The target was a bacterial DinB-like domain-containing protein, and the sequence used may represent a single domain of it. The binding site lay mainly on its helices, with contributions from neighbouring loops and strands.

Target sequence: MTNPYLIPALEASPQTIERIVMAIDPSDWDRVTDEDRFSFREAVAHMADWEPIMRGRIELALREPGATITPLDEEARAVEMNYAESDPVEEAQKFSDERRITVDLVKSIEDFTVGVNHPQIGELTVGDLCMILVGHDSYHVEHFSQYLVDSRTDERG

Starting design, an 84-residue minibinder: GESIFEKFFQFAVFRSYKIFKRLDDEDKELLEDLVKYSFLNFDEEEFADFFDFDDDDDDDFANFFDNDDFSDLADFFFDFDRRR

All structures and binding outcomes were computed from models of the complex, and none was measured. Each round mutated the parent, meaning the best binder so far, and was compared with it.

## Round 1

The mutation p.Ile19Glu replaced a residue in binder helix 1 that lay against target Glu142, Ser145, Gln146 and Val149. Per the model, it probably lowered affinity, and the parent was kept. The variant could not be placed reliably on the target. Glutamate plausibly gave up nonpolar contact while bringing a negative charge close to target Glu142.

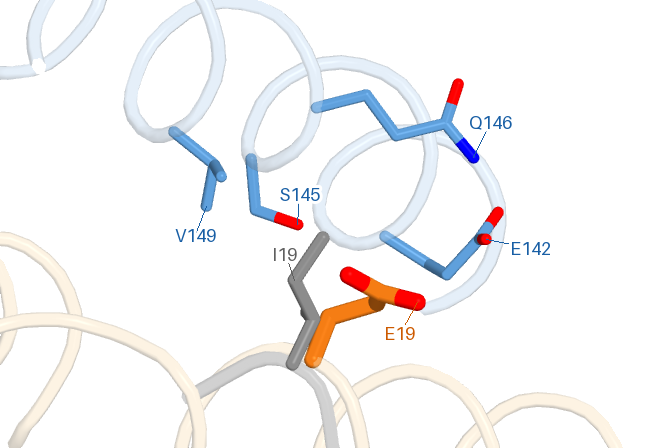
Close-up of p.Ile19Glu with target Glu142, Ser145, Gln146 and Val149, showing the old side chain in gray, the new one in orange and target residues in blue. Each close-up shows one of several predicted models, with close polar atoms joined by dashes; some don't hold up in repeat predictions, and the text doesn't count them.

## Round 2

In binder helix 5, p.Asp79Glu lengthened a side chain that grazed target Leu72 and Glu74. Predicted binding persisted essentially unchanged, so the parent stood. Glu79 formed a salt bridge with target Arg57, rested on Pro71 and hydrogen-bonded to His118. The cost of desolvating and ordering a flexible, charged side chain may have offset these additions.

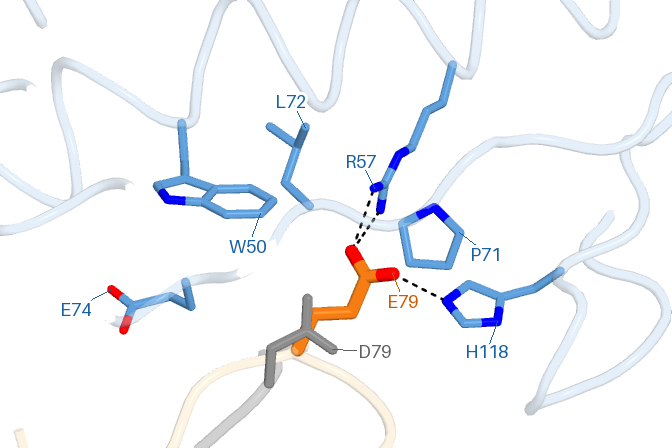
Close-up of p.Asp79Glu with target Arg57, Pro71, Leu72, Glu74 and His118.

## Round 3

Binder Asp33, in helix 2, only brushed target Ala12. Carrying p.Asp33Val, the binder was predicted to attach much less firmly, and the mutation was dropped. No dependable binding arrangement emerged. So slight an original contact did not explain the loss, although β-branched valine may have suited the helix poorly.

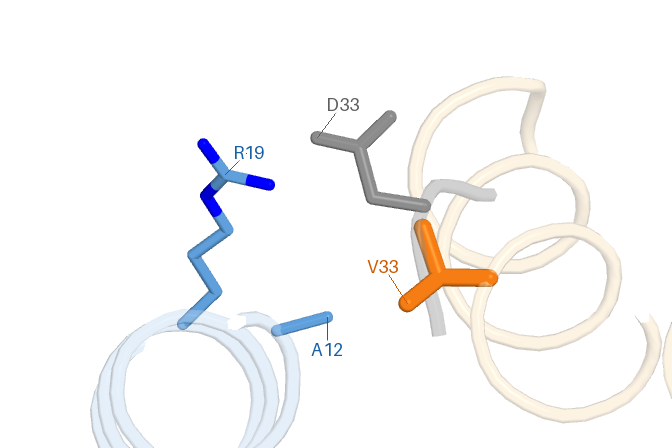
Close-up of p.Asp33Val near target Ala12 and Arg19, with the variant laid onto the parent's pose.

## Round 4

This round combined p.Arg22Val and p.Phe70Leu. Binder Arg22, in helix 1, lightly touched target Gln146 and Val149, while Phe70, in helix 5, had no consistent target contact. The pair was likely a large setback for predicted affinity and was discarded. The model found no convincing complex. Neither residue's contacts accounted for this, and the two effects could not be separated.

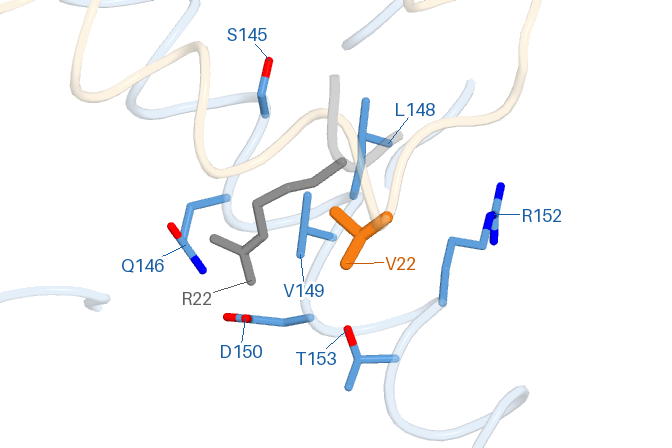
Close-up of p.Arg22Val near target Gln146, Val149 and Arg152, with the variant laid onto the parent's pose.

## Round 5

The mutations p.Leu30Asp and p.Phe77Trp were made together. Binder Leu30, in helix 2, lay along target Arg19, and Phe77, in helix 5, rested on target Ile121 and Ile132. The models pointed to a probable large loss of affinity, and the parent remained. The variant's placement was uncertain. Aspartate may have removed useful nonpolar surface despite the nearby positive charge, or tryptophan may have crowded the isoleucines.

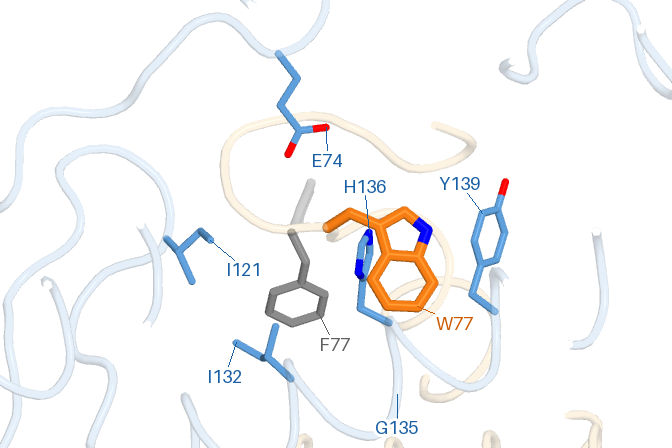
Close-up of p.Phe77Trp with target Ile121, Ile132, His136 and Tyr139.

## Round 6

In binder helix 5, p.Phe78Tyr added a hydroxyl to a ring that contacted target Ile132 and His136. Per the model, it probably did not alter affinity, and it was not retained. The binder shifted, leaving Tyr78 without a lasting target contact. The original ring's contacts therefore appeared dispensable.

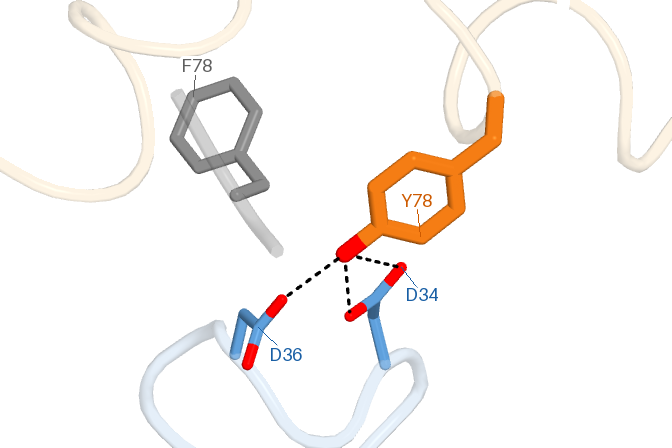
Close-up of p.Phe78Tyr near target Asp34 and Asp36, with the parent laid onto the new pose.

## Round 7

The mutation p.Phe70Met altered the helix 5 residue that had no persistent contact with the target. For this variant, predicted binding stayed about the same, and the parent was kept. Met70 was equally uninvolved, although the backbone of binder Phe78 gained a hydrogen bond to target Glu74. This tolerance hinted that p.Arg22Val drove the loss in round 4, but leucine was never tested alone.

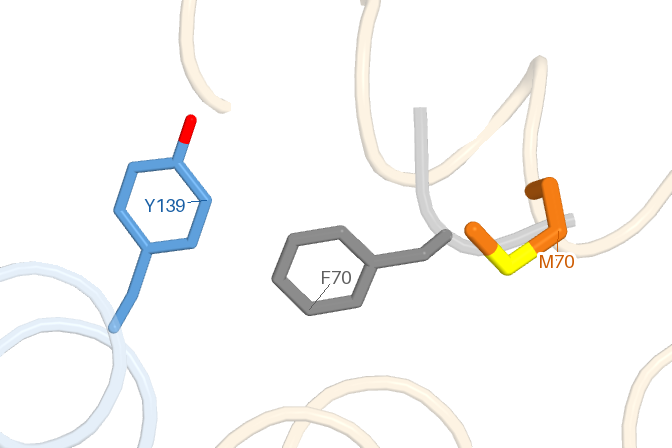
Close-up of p.Phe70Met near target Tyr139.

## Round 8

With p.Leu30Pro, the helix 2 residue lying against target Arg19 became proline. This binder was expected to attach less firmly and was set aside. No trustworthy complex was obtained. Proline lacks the amide hydrogen needed for helical hydrogen bonding and, like aspartate in round 5, probably could not replace leucine's contact with the arginine's aliphatic stem.

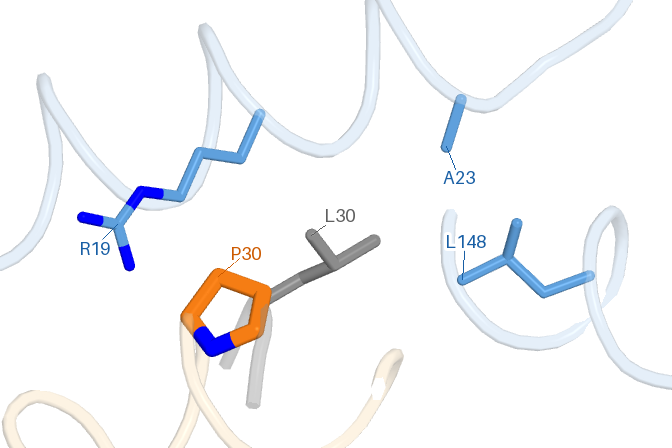
Close-up of p.Leu30Pro with target Arg19, Ala23 and Leu148.

## Round 9

This round paired p.Ser16Leu with p.Phe78Thr. Binder Ser16, in helix 1, skimmed target Ser138 and Glu142, and Phe78 lay on target Ile132 and His136. The pair was likely a large improvement in predicted affinity, and the variant became the parent.

Leu16 nestled against target Ser138, Val141 and Glu142, whereas Thr78 only grazed target Glu74. The binder shifted, and its Asn41 lost a hydrogen bond to target Asn3. Leucine may have filled space left by serine, and removing the ring may have let helix 5 settle differently. Neither mutation was tested alone, so the credit belonged to the pair.

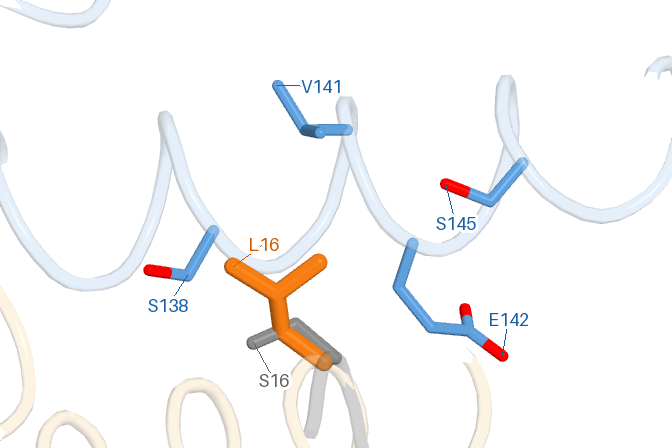
Close-up of p.Ser16Leu with target Ser138, Val141, Glu142 and Ser145.

## Round 10

In binder helix 2, p.Leu31Phe enlarged a residue seated among target Thr16, Ile20 and Val141. The computed result was a probable large loss of affinity, and leucine was retained. Phe31 kept target Ile20 and Val141 but exchanged Thr16 for Ser145 and Leu148. Binder Ile19 lost target Glu142 and Gln146, and binder Asp27 lost target Leu148. The ring was apparently too bulky and displaced its neighbours.

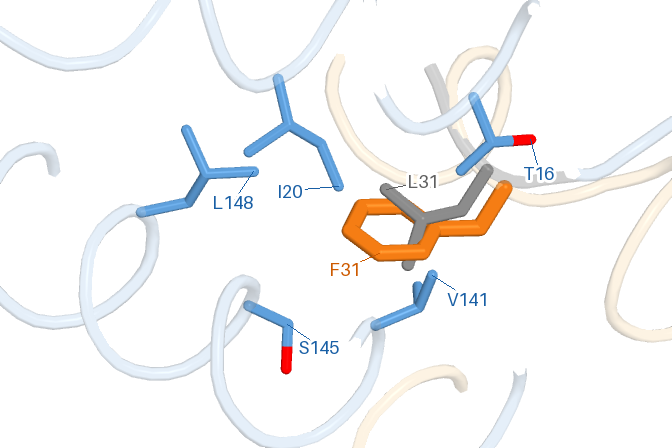
Close-up of p.Leu31Phe with target Thr16, Ile20, Val141, Ser145 and Leu148.

## Round 11

Binder Asp81, in the C-terminal loop, made marginal contact with target Tyr139. Per the model, p.Asp81Pro probably left affinity unaltered, and the parent stood. Pro81 had no regular target partner. The loop seemed to tolerate both a stiffer backbone and the loss of a charge.

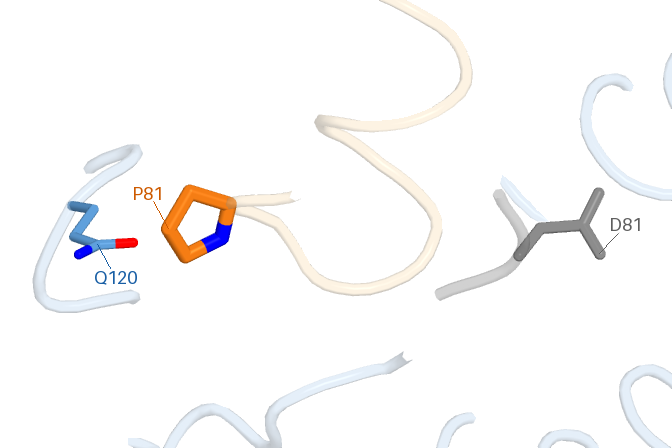
Close-up of p.Asp81Pro near target Gln120, with the parent laid onto the new pose.

## Round 12

The mutation p.Asp81Tyr replaced the same residue at the edge of target Tyr139. Modelled binding persisted largely unchanged, and the variant was not adopted. Tyr81 did not engage the target consistently, so its larger surface presumably added nothing.

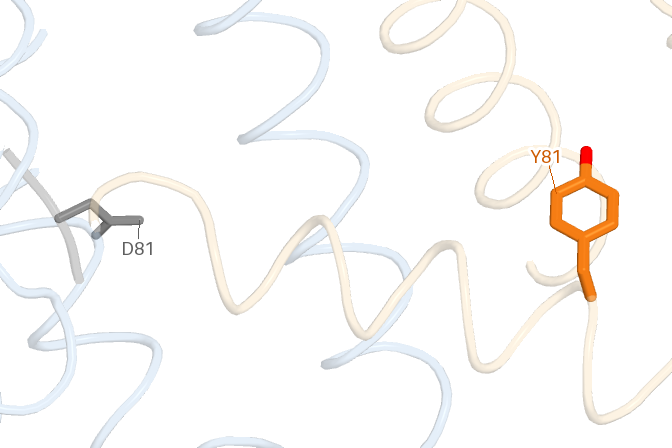
Close-up of p.Asp81Tyr with the parent laid onto the new pose and no target residue close enough to be drawn.

## Round 13

Binder Leu16 sat against target Ser138, Val141 and Glu142. Carrying p.Leu16Pro, the binder was predicted to attach far less firmly, and the parent was kept. Pro16 no longer reached target Val141, and the binder moved. Its Phe9 lost target Val134, its Ser38 gained a hydrogen bond to target Ser138, and its Asn41 rearranged its contacts. Like serine, proline seemed too short for this space, and it probably also distorted helix 1.

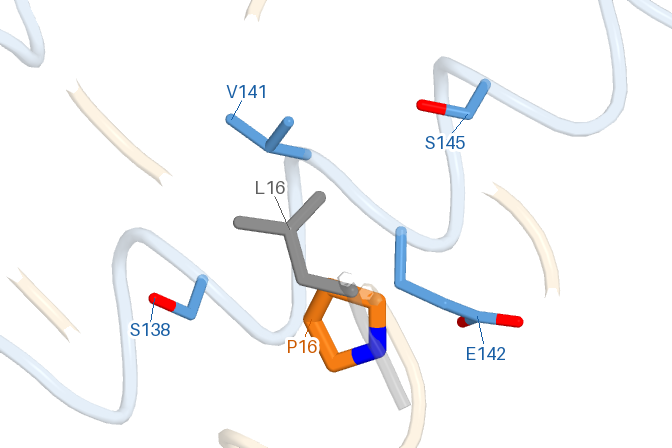
Close-up of p.Leu16Pro with target Ser138, Val141, Glu142 and Ser145.

## Round 14

Here p.Phe76Ile accompanied p.Asp81Pro. Binder Phe76, in helix 5, contacted target Ile132, and Asp81 brushed target Tyr139. The combination was likely neutral for predicted affinity and was not carried forward. Ile76 rested on target Ile121 instead, while Pro81 now met target Phe38, Tyr139 and His140. This end of the binder appeared able to trade contacts with little net effect.

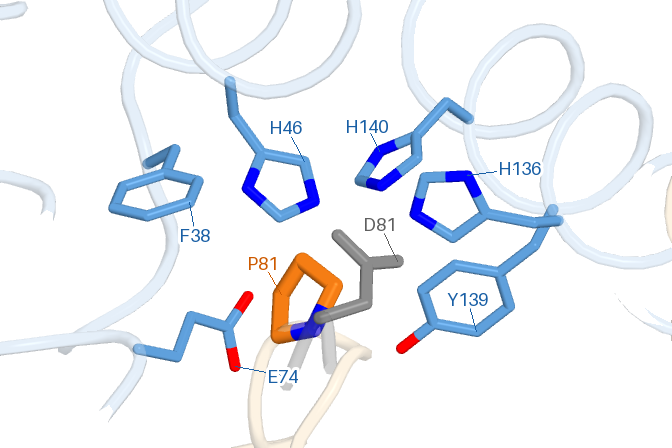
Close-up of p.Asp81Pro with target Phe38, Tyr139 and His140.

## Round 15

The mutations p.Ile19Asn and p.Asp81Ile were introduced together. Binder Ile19 lay against target Glu142, Ser145, Gln146 and Val149, and Asp81 lightly touched target Tyr139. The prediction was a probable loss of affinity, so the parent remained.

Asn19 hydrogen-bonded to target Glu142, Ser145 and Gln146 but lost Val149, and Ile81 leaned on target Tyr139. Elsewhere, binder Leu30 reached target Leu148, and binder Asn41 swapped a hydrogen bond to the backbone of target Leu6 for one to Asn3. Given round 1 and the tolerance of position 81, asparagine was the likelier cause, its hydrogen bonds perhaps a poor substitute for nonpolar contact.

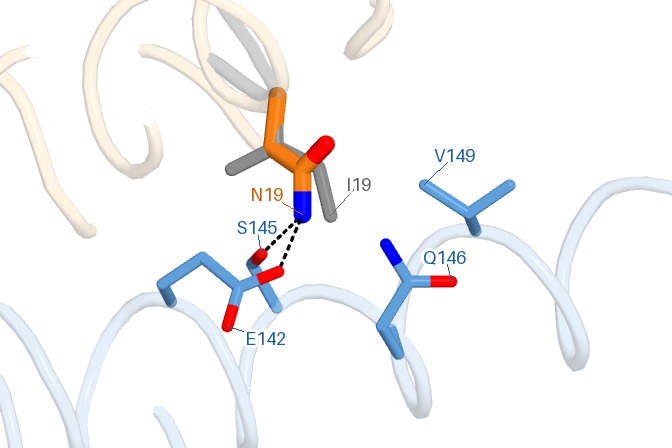
Close-up of p.Ile19Asn with target Glu142, Ser145, Gln146 and Val149.

## Round 16

In binder helix 2, p.Asn41Tyr replaced a residue that touched target Asn3 and Tyr5. Its side chain hydrogen-bonded to the backbone of target Tyr5 and Leu6, and its own backbone to Asn3. Per the model, the mutation probably boosted affinity, and the variant became the parent.

Tyr41 gave up the side-chain hydrogen bonds, kept the other contacts and extended onto target Leu6, Met131 and Val134. As the binder shifted, its Phe9 left target Val134 for Ile132, Gly135 and His136, while its Phe5 and Phe8 lost target Asp128 and Gly135, respectively. Covering this hydrophobic patch with a ring apparently outweighed the lost bonds.

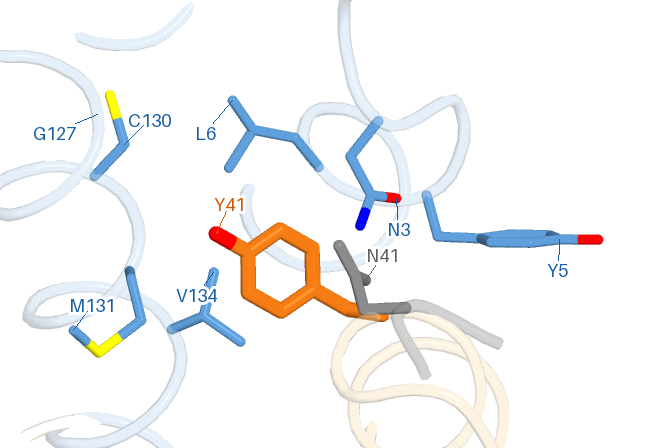
Close-up of p.Asn41Tyr with target Asn3, Tyr5, Leu6, Met131 and Val134.

## Round 17

Both p.Leu34Val and p.Tyr37Asn fell in binder helix 2. Leu34 lay on target Ala12, Ser13, Thr16 and Val141, and Tyr37 on target Pro8 and Ala9. For this variant, predicted binding deteriorated, and the parent was kept.

Both new residues retained the same partners. Binder Ile19 lost target Val149 and binder Leu31 lost target Thr16, while additions elsewhere, including a salt bridge from binder Glu26 to target Arg152, evidently did not compensate. The smaller side chains probably covered the surface less fully, though their separate effects were unresolved.

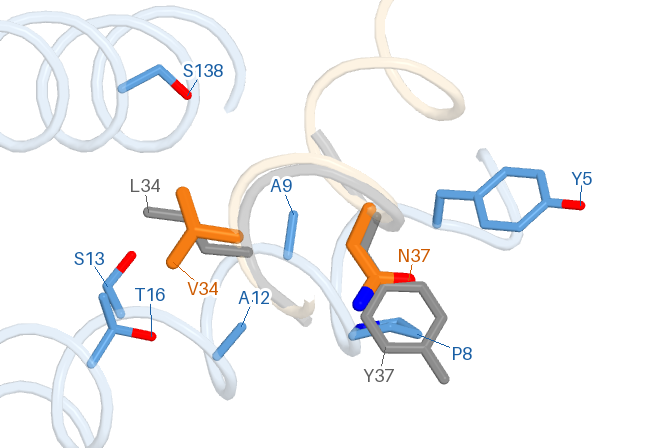
Close-up of p.Leu34Val and p.Tyr37Asn with target Pro8, Ala9, Ala12, Ser13 and Thr16.

## Final design and target preferences

The best design came from round 16 and carried p.Ser16Leu, p.Asn41Tyr and p.Phe78Thr. It was predicted to bind far better than the starting design, with a confidently modelled interface.

Final sequence: GESIFEKFFQFAVFRLYKIFKRLDDEDKELLEDLVKYSFLYFDEEEFADFFDFDDDDDDDFANFFDNDDFSDLADFFTDFDRRR

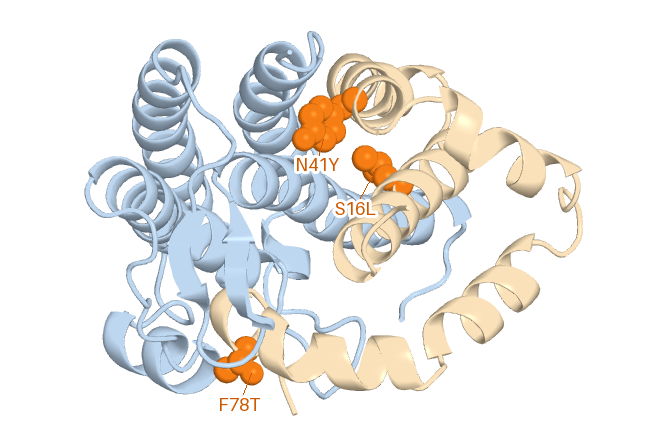
The final complex, with the target in pale blue, the binder in pale orange and side chains that differ from the start as orange spheres.

The predictions favored well-fitted nonpolar side chains on binder helices 1 and 2. Leu16, Leu31 and Leu34 converged on target Val141, Ile19 reached target Val149, and Leu30 lay along target Arg19. Aromatic rings suited position 41, over target Leu6, Met131 and Val134, and probably position 37, over target Pro8 and Ala9. Binder Phe9 against target Met131 and Ile132, and salt bridges from binder Arg15 to target Glu142 and from binder Asp24 and Asp27 to target Arg152, also featured but were never varied.

Helix 5 and the tail contacted the target extensively in the final model, yet had tolerated several changes at positions 76, 78, 79 and 81, where extra contacts alone brought no predicted gain. The predictions disfavored polar residues at 19, proline at 16 or 30, phenylalanine at 31, valine at 33, and shrinking 34 and 37 together. Valine at 22, aspartate at 30 and tryptophan at 77 also warranted caution, although each was tested only alongside another mutation.